The target was a phage virion morphogenesis protein.

Target sequence: MADNLREFENYMRKLPEKIKSAVRVSLERIGAYGVSKLSEGFKTEGRSLGVEWKPVKESYLRQKIKKGFSEKTLHRTTTLAQSFHSKATDTQVQIGTPVPYAIYHEYGTKKMSARPFMKPLAQYLQERAISQIFKKTLSEVL

Starting minibinder sequence: MLVLIPEVIKYKDGWIVIDMTVKNVDPDNLTEEEKKNINLSEEIYDVLKEIVGEDSEPVKSFLAQ

This is the structural model for those sequences.
């Protein structure tokens, strides 16, 4: 009786910090998952994120090969694909890139078709991955 | 009621960022977007009731937050 009561009281006393920890761990996992999905999305030219980017190699490269720009385009895309990171706190996680031309990939320009990655990722996280990660982490920590 | 709300795209000094923040929202004034977000209070409650029972006072106290 007393040992069971003391164990229960100890569990309930620690519960607020366990919940806080489970939330923070979940946010860290969502961030890491999101960075991984972005890398996969670039390898599959958007397909693993649920979009299909227009082929750069066919329309864009034909014009750029004449001027030697194809290596620059591939280098910038590879740099962007490798630039994503996340940061989590107890109540927030952010997934982002410091690369200044990322916005032009996301929305496109007059000369380049949009190659979205952040908007599709946000939708994928909201529809599926966030709930799965929270359920698993809560079950592990609590 | 706690929810996790992703903000779709956000510029921060030239960055593209997805920001996801835990927020306390009024369950009686949910927007359509908020209704689609994960209800963290419900997820926590579901796990807690498996551990300590649905009618225990600590579970009721947590839900009152």
């Amino acid at each position: 009786m007393a040992d069971n009561l003391r164990e229960f009281e100890n569990y309930m006393r620690k519960l607020p910090e366990k919940i806080k920890s489970a939330v923070r761990v979940s946010l860290e996992r969502i961030g890491a998952y999101g960075v991984s999905k972005l890398s996969e999305g670039f390898k599959t030219e958007g397909r693993s994120l649920g979009v299909e980017w227009k082929p750069v190699k066919e329309s864009y490269l034909r014009q750029k090969i004449k001027k030697g720009f194809s290596e620059k385009t591939l280098h910038r895309t590879t740099t962007l694909a490798q630039s994503f990171h996340s940061k989590a706190t107890d109540t927030q996680v952010q997934i982002g890139t410091p690369v200044p031309y990322a916005i032009y990939h996301e929305y496109g320009t007059k000369k380049m078709s949009a190659r979205p990655f952040m908007k599709p990722l946000a939708q994928y996280l909201q529809e599926r991955a966030i709930s799965q990660i929270f359920k698993k982490t809560l079950s592990e920590v609590l | 009621m706690l929810v996790l709300i992703p903000e779709v795209i956000k510029y921060k000094d030239g960055w593209i960022v997805i920001d996801m923040t835990v927020k306390n929202v009024d369950p009686d004034n949910l927007t359509e977007e908020e209704k689609k977000n994960i209800n963290l209070s419900e997820e926590i409650y579901d796990v807690l009731k498996e551990i300590v029972g649905e009618d225990s006072e600590p579970v009721k106290s947590f839900l009152a937050q």

All structures and effects described here are computed predictions, unconfirmed by experiment.

## Variant 1

Binder valine 22 was changed to serine and proline 58 to leucine. Val22 had packed against target Thr91 and shared a backbone hydrogen bond with it; Pro58 had touched target Met12. The variant ranked far worse than the start, which remained the working design. It could not be placed reliably, leaving the cause unclear.

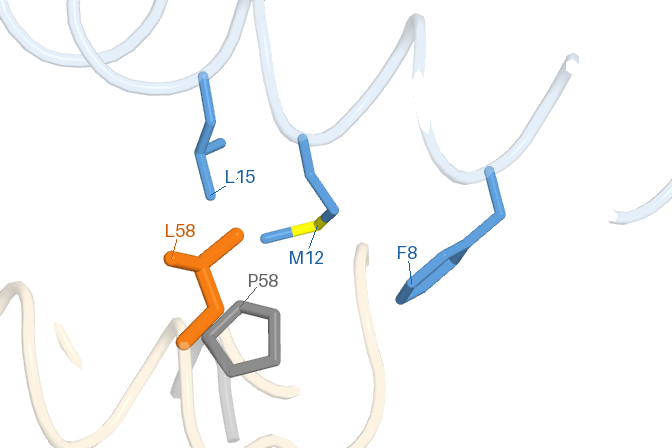
Proline 58 (gray) to leucine (orange), overlaid on the earlier pose, with target Phe8, Met12 and Leu15 (blue). Here and below, any dashes link polar atoms that lie close in one sampled model; some don't hold up in repeat predictions, and the text doesn't count them.

## Variant 2

The substitutions were tyrosine 11 to phenylalanine and leucine 40 to glutamine, at binder positions contacting target Ile103 and Phe134, respectively. Computed binding went down sharply, and both were discarded. No dependable binding arrangement emerged. A polar amide may suit target Phe134 poorly, but neither substitution was tested alone.

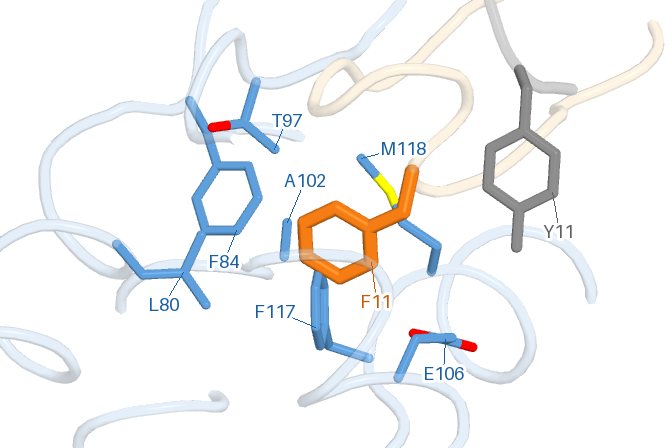
Tyrosine 11 to phenylalanine, overlaid on the earlier pose, near target Phe84, Ala102 and Phe117.

## Variant 3

Binder valine 8 was changed to phenylalanine and isoleucine 18 to valine. Val8 had grazed target Met118, Lys119 and Ala122; Ile18 had paired with the backbone of target Ile95 and contacted Met118, Leu121 and Ala122. The pair scored far below the working design and was dropped. Its placement was uncertain, so crowding by the phenylalanine is only a possibility.

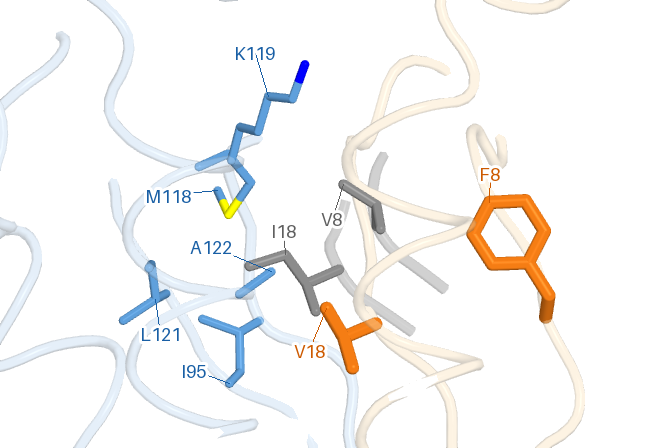
Isoleucine 18 to valine and valine 8 to phenylalanine, near target Ile95, Met118 and Ala122.

## Variant 4

Threonine 21 to serine accompanied isoleucine 38 to valine. The threonine had brushed target Thr91 and Gln92, and the isoleucine had rested on target Ile130. Computed binding held steady, and neither was kept. Both smaller residues preserved those contacts, with Val38 adding target Ser131, suggesting that the lost methyl groups mattered little.

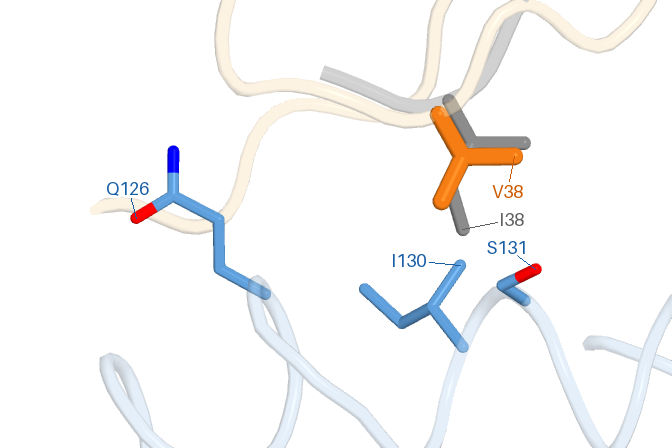
Isoleucine 38 to valine, with target Gln126, Ile130 and Ser131.

## Variant 5

A single substitution, glutamate 43 to isoleucine, altered a binder helix position lying against target Lys135. It was predicted to strengthen binding and entered the working design. Ile43 contacted target Ser131, Phe134, Lys135 and Leu138. A branched hydrocarbon probably suited this largely nonpolar helix face better than a carboxylate, despite the nearby lysine.

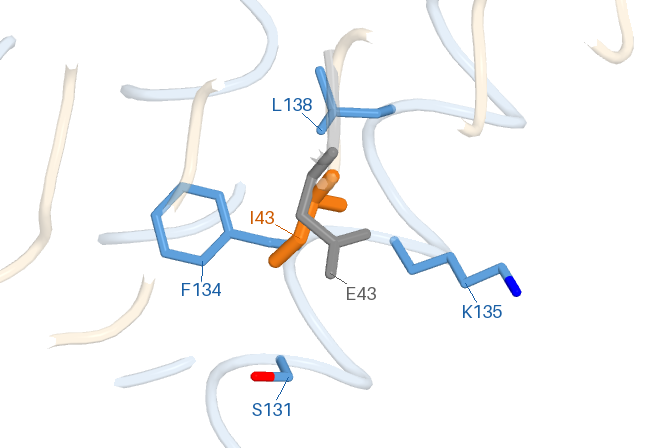
Glutamate 43 to isoleucine, with target Ser131, Phe134, Lys135 and Leu138.

## Variant 6

Binder isoleucine 16 was changed to tyrosine and asparagine 37 to alanine. Ile16 had paired with the backbone of target Thr97 and touched Met118; Asn37 had no stable partner. This variant scored above the working design and replaced it. Tyr16 retained those contacts and reached target Ala102, Glu106 and Phe117, whereas Ala37 only skimmed target Gln126. The ring's wider coverage is the likelier cause, although it was not isolated.

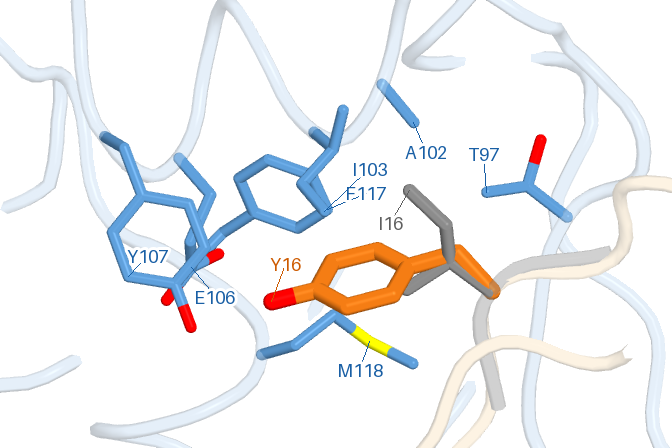
Isoleucine 16 to tyrosine, with target Ala102, Glu106, Phe117 and Met118.

## Variant 7

The binder's second strand received valine 17 to isoleucine, aspartate 19 to glutamate and methionine 20 to leucine. The originals had lined the target strand from Gln92 to Gly96, with Met20 also reaching target Ile30, Leu125 and Ile130. The variant ranked about level and was set aside. Ile17 and Glu19 engaged target Gln94 more fully, while Leu20 lost target Ile30, Ile95 and Leu125, so gains and losses may have cancelled.

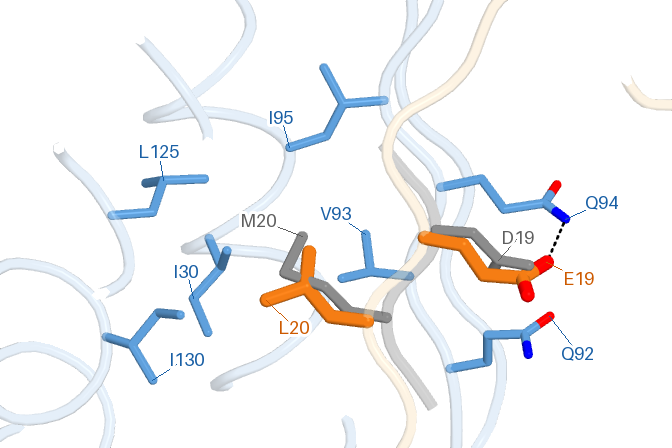
Methionine 20 to leucine and aspartate 19 to glutamate, near target Ile30, Val93 and Gln94.

## Variant 8

Asparagine 24 to leucine altered a binder position without consistent target contact. Computed binding was essentially unchanged, and the asparagine stayed. Leu24 met target Glu7, Phe8 and Tyr11, and binder Leu2 joined it on that helix. Losses at target Leu15, Phe134 and Leu142 may have offset this packing.

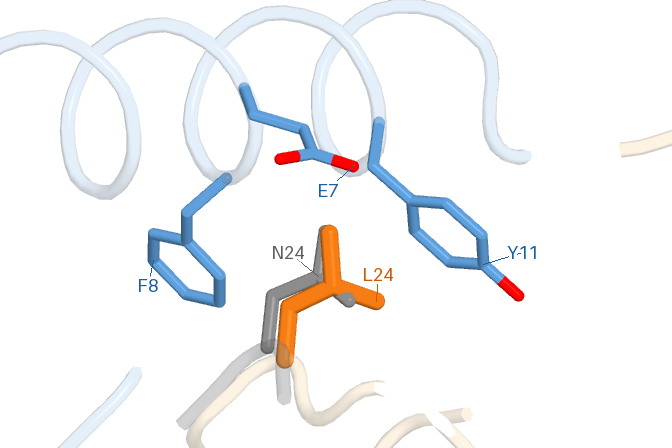
Asparagine 24 to leucine, with target Glu7, Phe8 and Tyr11.

## Variant 9

Binder glutamate 7 was changed to methionine and tryptophan 15 to tyrosine. The glutamate had no regular partner; the tryptophan had covered target Gly96, Thr97 and Pro98. The pair scored alongside the working design and was not adopted. Met7 reached target Ala122, Leu125 and Gln126, perhaps compensating for the smaller Tyr15, which held only Pro98.

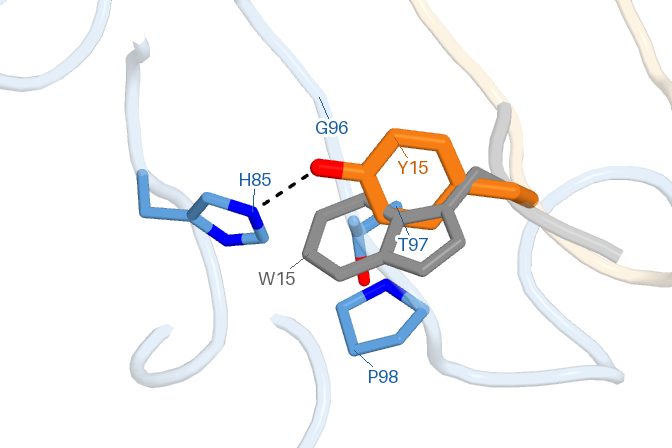
Tryptophan 15 to tyrosine, near target Gly96, Thr97 and Pro98.

## Variant 10

Proline 6 to lysine was combined with valine 17 to alanine. The proline had touched target Gln126, and the valine target Ile95 and Gly96. Little change in binding was predicted, and neither was retained. Lys6 hydrogen-bonded to target Gln126 and contacted Ala122, possibly balancing the looser fit of binder Ala17.

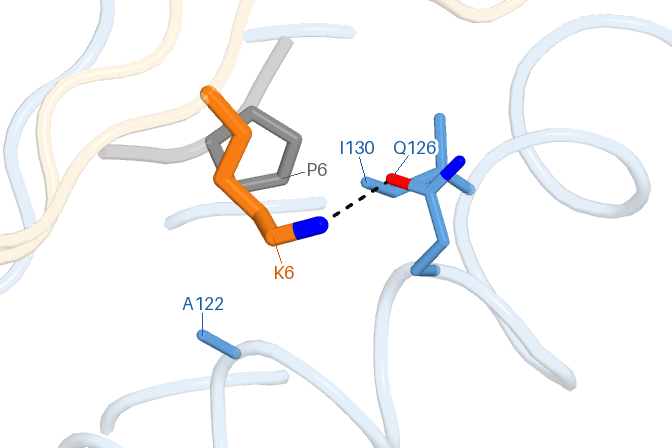
Proline 6 to lysine, with target Ala122, Gln126 and Ile130.

## Variant 11

Binder tyrosine 11 was changed to threonine and valine 52 to phenylalanine. The former had hydrogen-bonded to target Gln94, and the latter had contacted target Phe8 and Tyr11. Computed binding went up, and both were carried forward. Thr11 only grazed target Gln94, and Phe52 kept just target Tyr11. Elsewhere, binder Trp15 gained target His85 and binder Val17 gained target Gln94, but the contacts do not clearly explain the improvement.

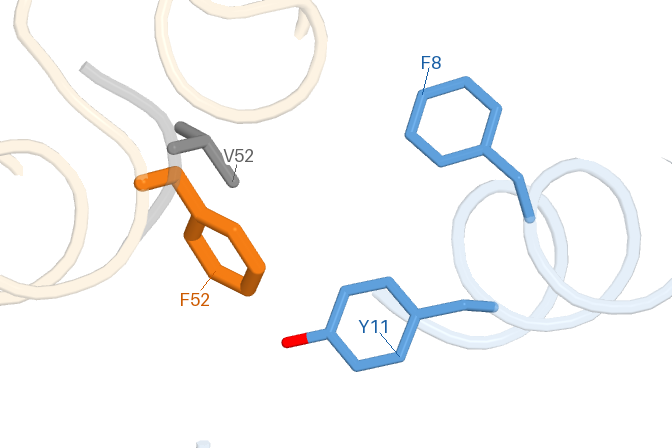
Valine 52 to phenylalanine, with target Phe8 and Tyr11.

## Variant 12

Aspartate 19 to glutamate was tested alone, at a binder position hydrogen-bonded to target Gln92 and Gln94. The ranking hardly moved, and aspartate remained. Glu19 lay against both glutamines but bonded only to Gln94, suggesting that the bond to Gln92 was dispensable.

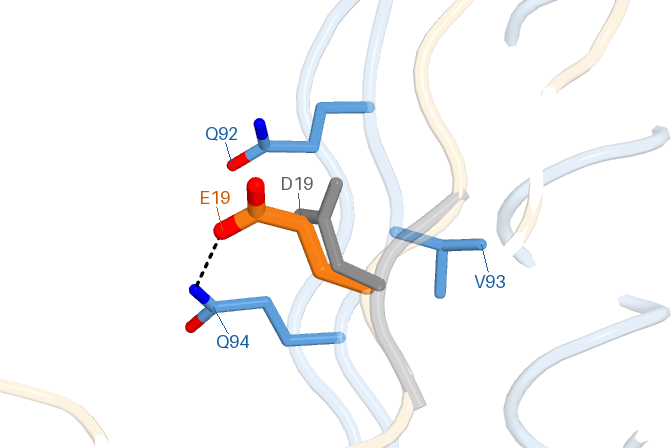
Aspartate 19 to glutamate, with target Gln92, Val93 and Gln94.

## Variant 13

Binder tryptophan 15 was changed to glutamate and valine 17 to alanine. Together they had covered target His85 and the stretch from Gln94 to Pro98. Computed binding stayed similar, and the pair was left out. Ala17 made only glancing contacts, while Glu15 still touched target Thr97 and Pro98 and hydrogen-bonded to His85, perhaps making up for lost packing.

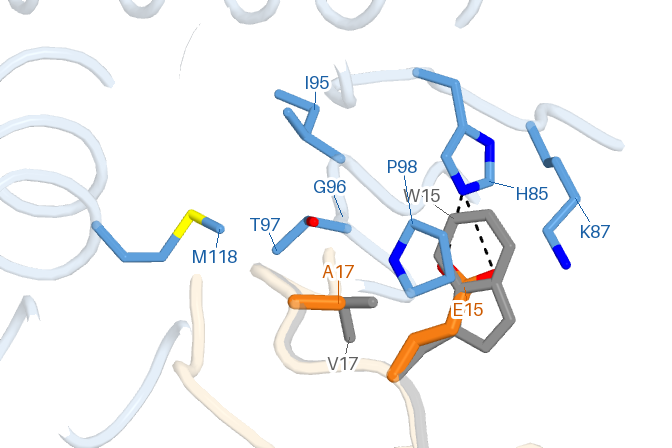
Tryptophan 15 to glutamate and valine 17 to alanine, near target His85, Gly96 and Pro98.

## Variant 14

The binder substitutions were aspartate 19 to arginine, phenylalanine 52 to glycine and glutamine 65 to glutamate. Asp19 had bonded to target Gln92 and Gln94, Phe52 had touched target Tyr11, and Gln65 had skimmed target Pro16. The variant scored on a par with the working design, which stood. Arg19 kept the Gln94 bond, while Gly52 and Glu65 lacked lasting contacts, implying that the ring at 52 was not essential.

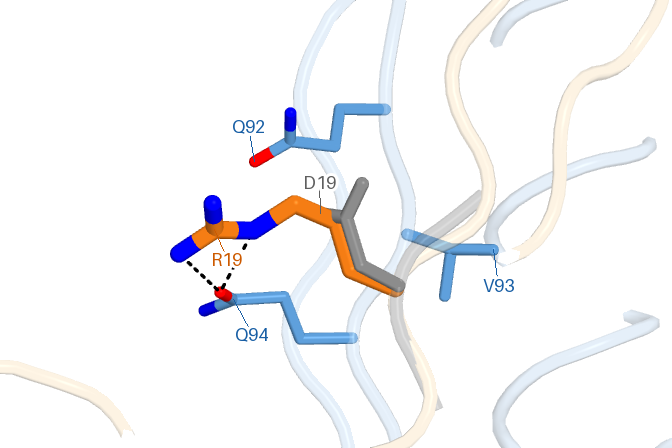
Aspartate 19 to arginine, with target Gln92, Val93 and Gln94.

## Variant 15

Aspartate 19 to phenylalanine was paired with glutamate 50 to histidine. The aspartate had bonded to target Gln92 and Gln94; the glutamate had brushed target Lys135. Predicted binding was comparable, and neither was taken forward. His50 made no stable contact. Phe19 contacted target Leu125 and Ile130 and took over backbone pairing with Val93, while binder Trp15 paired with target Thr97. The strand had apparently slipped by one residue, letting the ring reach nonpolar surface.

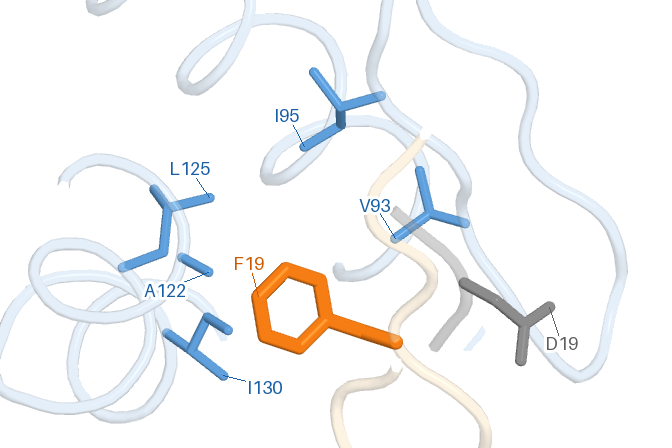
Aspartate 19 to phenylalanine, with the old binder overlaid on the new pose, near target Val93, Leu125 and Ile130.

## Variant 16

Binder threonine 11 was changed to aspartate, methionine 20 to arginine and proline 58 to alanine. Thr11 had grazed target Gln94, Pro58 had touched target Met12, and Met20 had sat among target Ile30, Val93, Ile95, Leu125 and Ile130. The combination was predicted to weaken binding and was rejected. Asp11 and Ala58 made little or no contact. Arg20 hydrogen-bonded to target Gln126 and the Ala122 backbone but lost Ile30, Ile95 and Leu125. Leucine had lost these too without a net penalty, so charge in this nonpolar pocket, or the accompanying substitutions, may have been responsible.

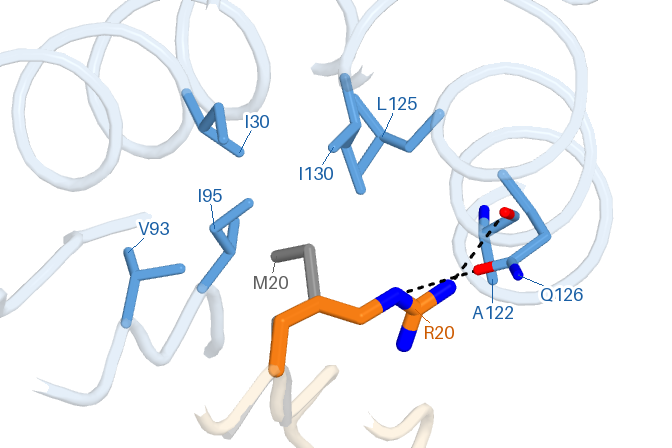
Methionine 20 to arginine, near target Ile30, Ala122, Leu125 and Gln126.

## Variant 17

This variant combined isoleucine 18 to asparagine, aspartate 19 to asparagine and asparagine 24 to leucine. Binder Ile18 had engaged target Ile95, Met118, Leu121 and Ala122, Asp19 had bonded to target Gln92 and Gln94, and Asn24 had no regular partner. It ranked better and became the working design. The new asparagines preserved those contacts except Leu121, while binder Leu24 and Leu2 again covered target Phe8 and Tyr11. Because Leu24 alone had been neutral earlier, the gain may depend on the asparagines or on the combination.

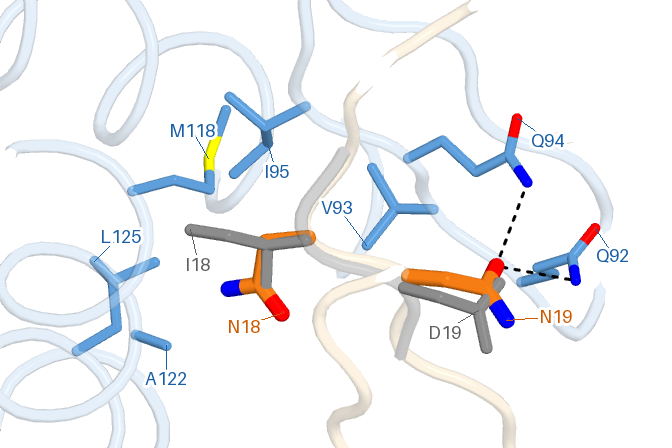
Isoleucine 18 and aspartate 19 to asparagine, near target Gln92, Gln94, Ile95 and Met118.

## Variant 18

Binder valine 17 was changed to alanine and valine 22 to glutamate. Val17 had lain along target Gln94 to Gly96, and Val22 against target Phe8 and Thr91. Computed binding went down steeply, and both were discarded. Glu22 kept target Thr91 but lost Phe8, binder Leu2 lost its packing on that same helix, and Ala17 took over backbone pairing with target Ile95. Since Ala17 had been tolerated in variants 10 and 13, the charge at 22 is the likelier cause.

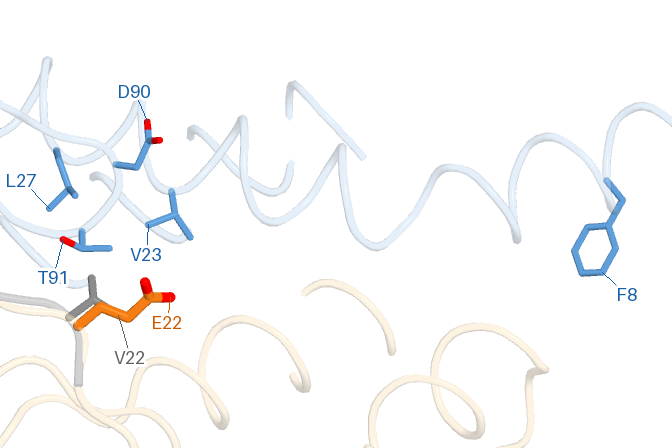
Valine 22 to glutamate, near target Phe8, Val23, Leu27 and Thr91.

## Final design

Variant 17 was the best overall and ranked far better than the start. It also carried Ile43 from variant 5, Tyr16 and Ala37 from variant 6, and Thr11 and Phe52 from variant 11.

Final sequence: MLVLIPEVIKTKDGWYVNNMTVKLVDPDNLTEEEKKAINLSEIIYDVLKEIFGEDSEPVKSFLAQ

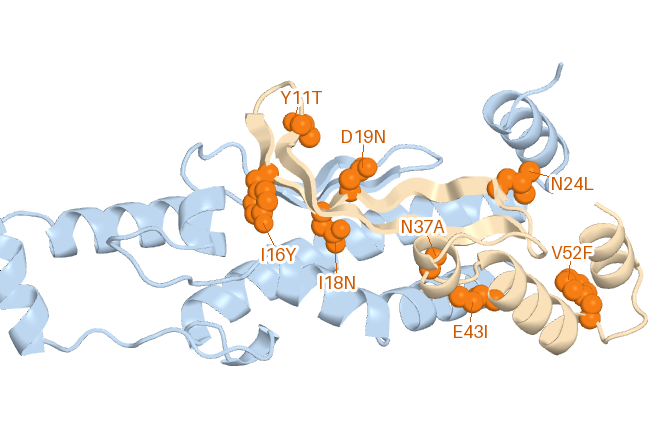
The final complex, with the target pale blue, the binder pale orange and side chains differing from the start as orange spheres.

The predictions favor a binder strand whose positions 16, 18, 20 and 22 pair with the backbone of target Thr97, Ile95, Val93 and Thr91, flanked by nonpolar packing. The clearest preference is isoleucine over glutamate at binder position 43, which joins Leu40, Ile44 and Val47 against the target helix bearing Phe134 and Leu138. Combined substitutions also support tyrosine at 16, reaching toward target Glu106 and Phe117, and leucine at 24, beside target Phe8 and Tyr11.

Binder positions 20 and 22 appear to prefer nonpolar side chains such as methionine and valine, whereas 15, 17, 19 and 52 accepted varied chemistry and 18 accepted asparagine. The predictions argue against charge at 20, polar residues at 22 or 40, a bulky ring at 8 and replacement of Pro58, although each was tested only alongside other substitutions.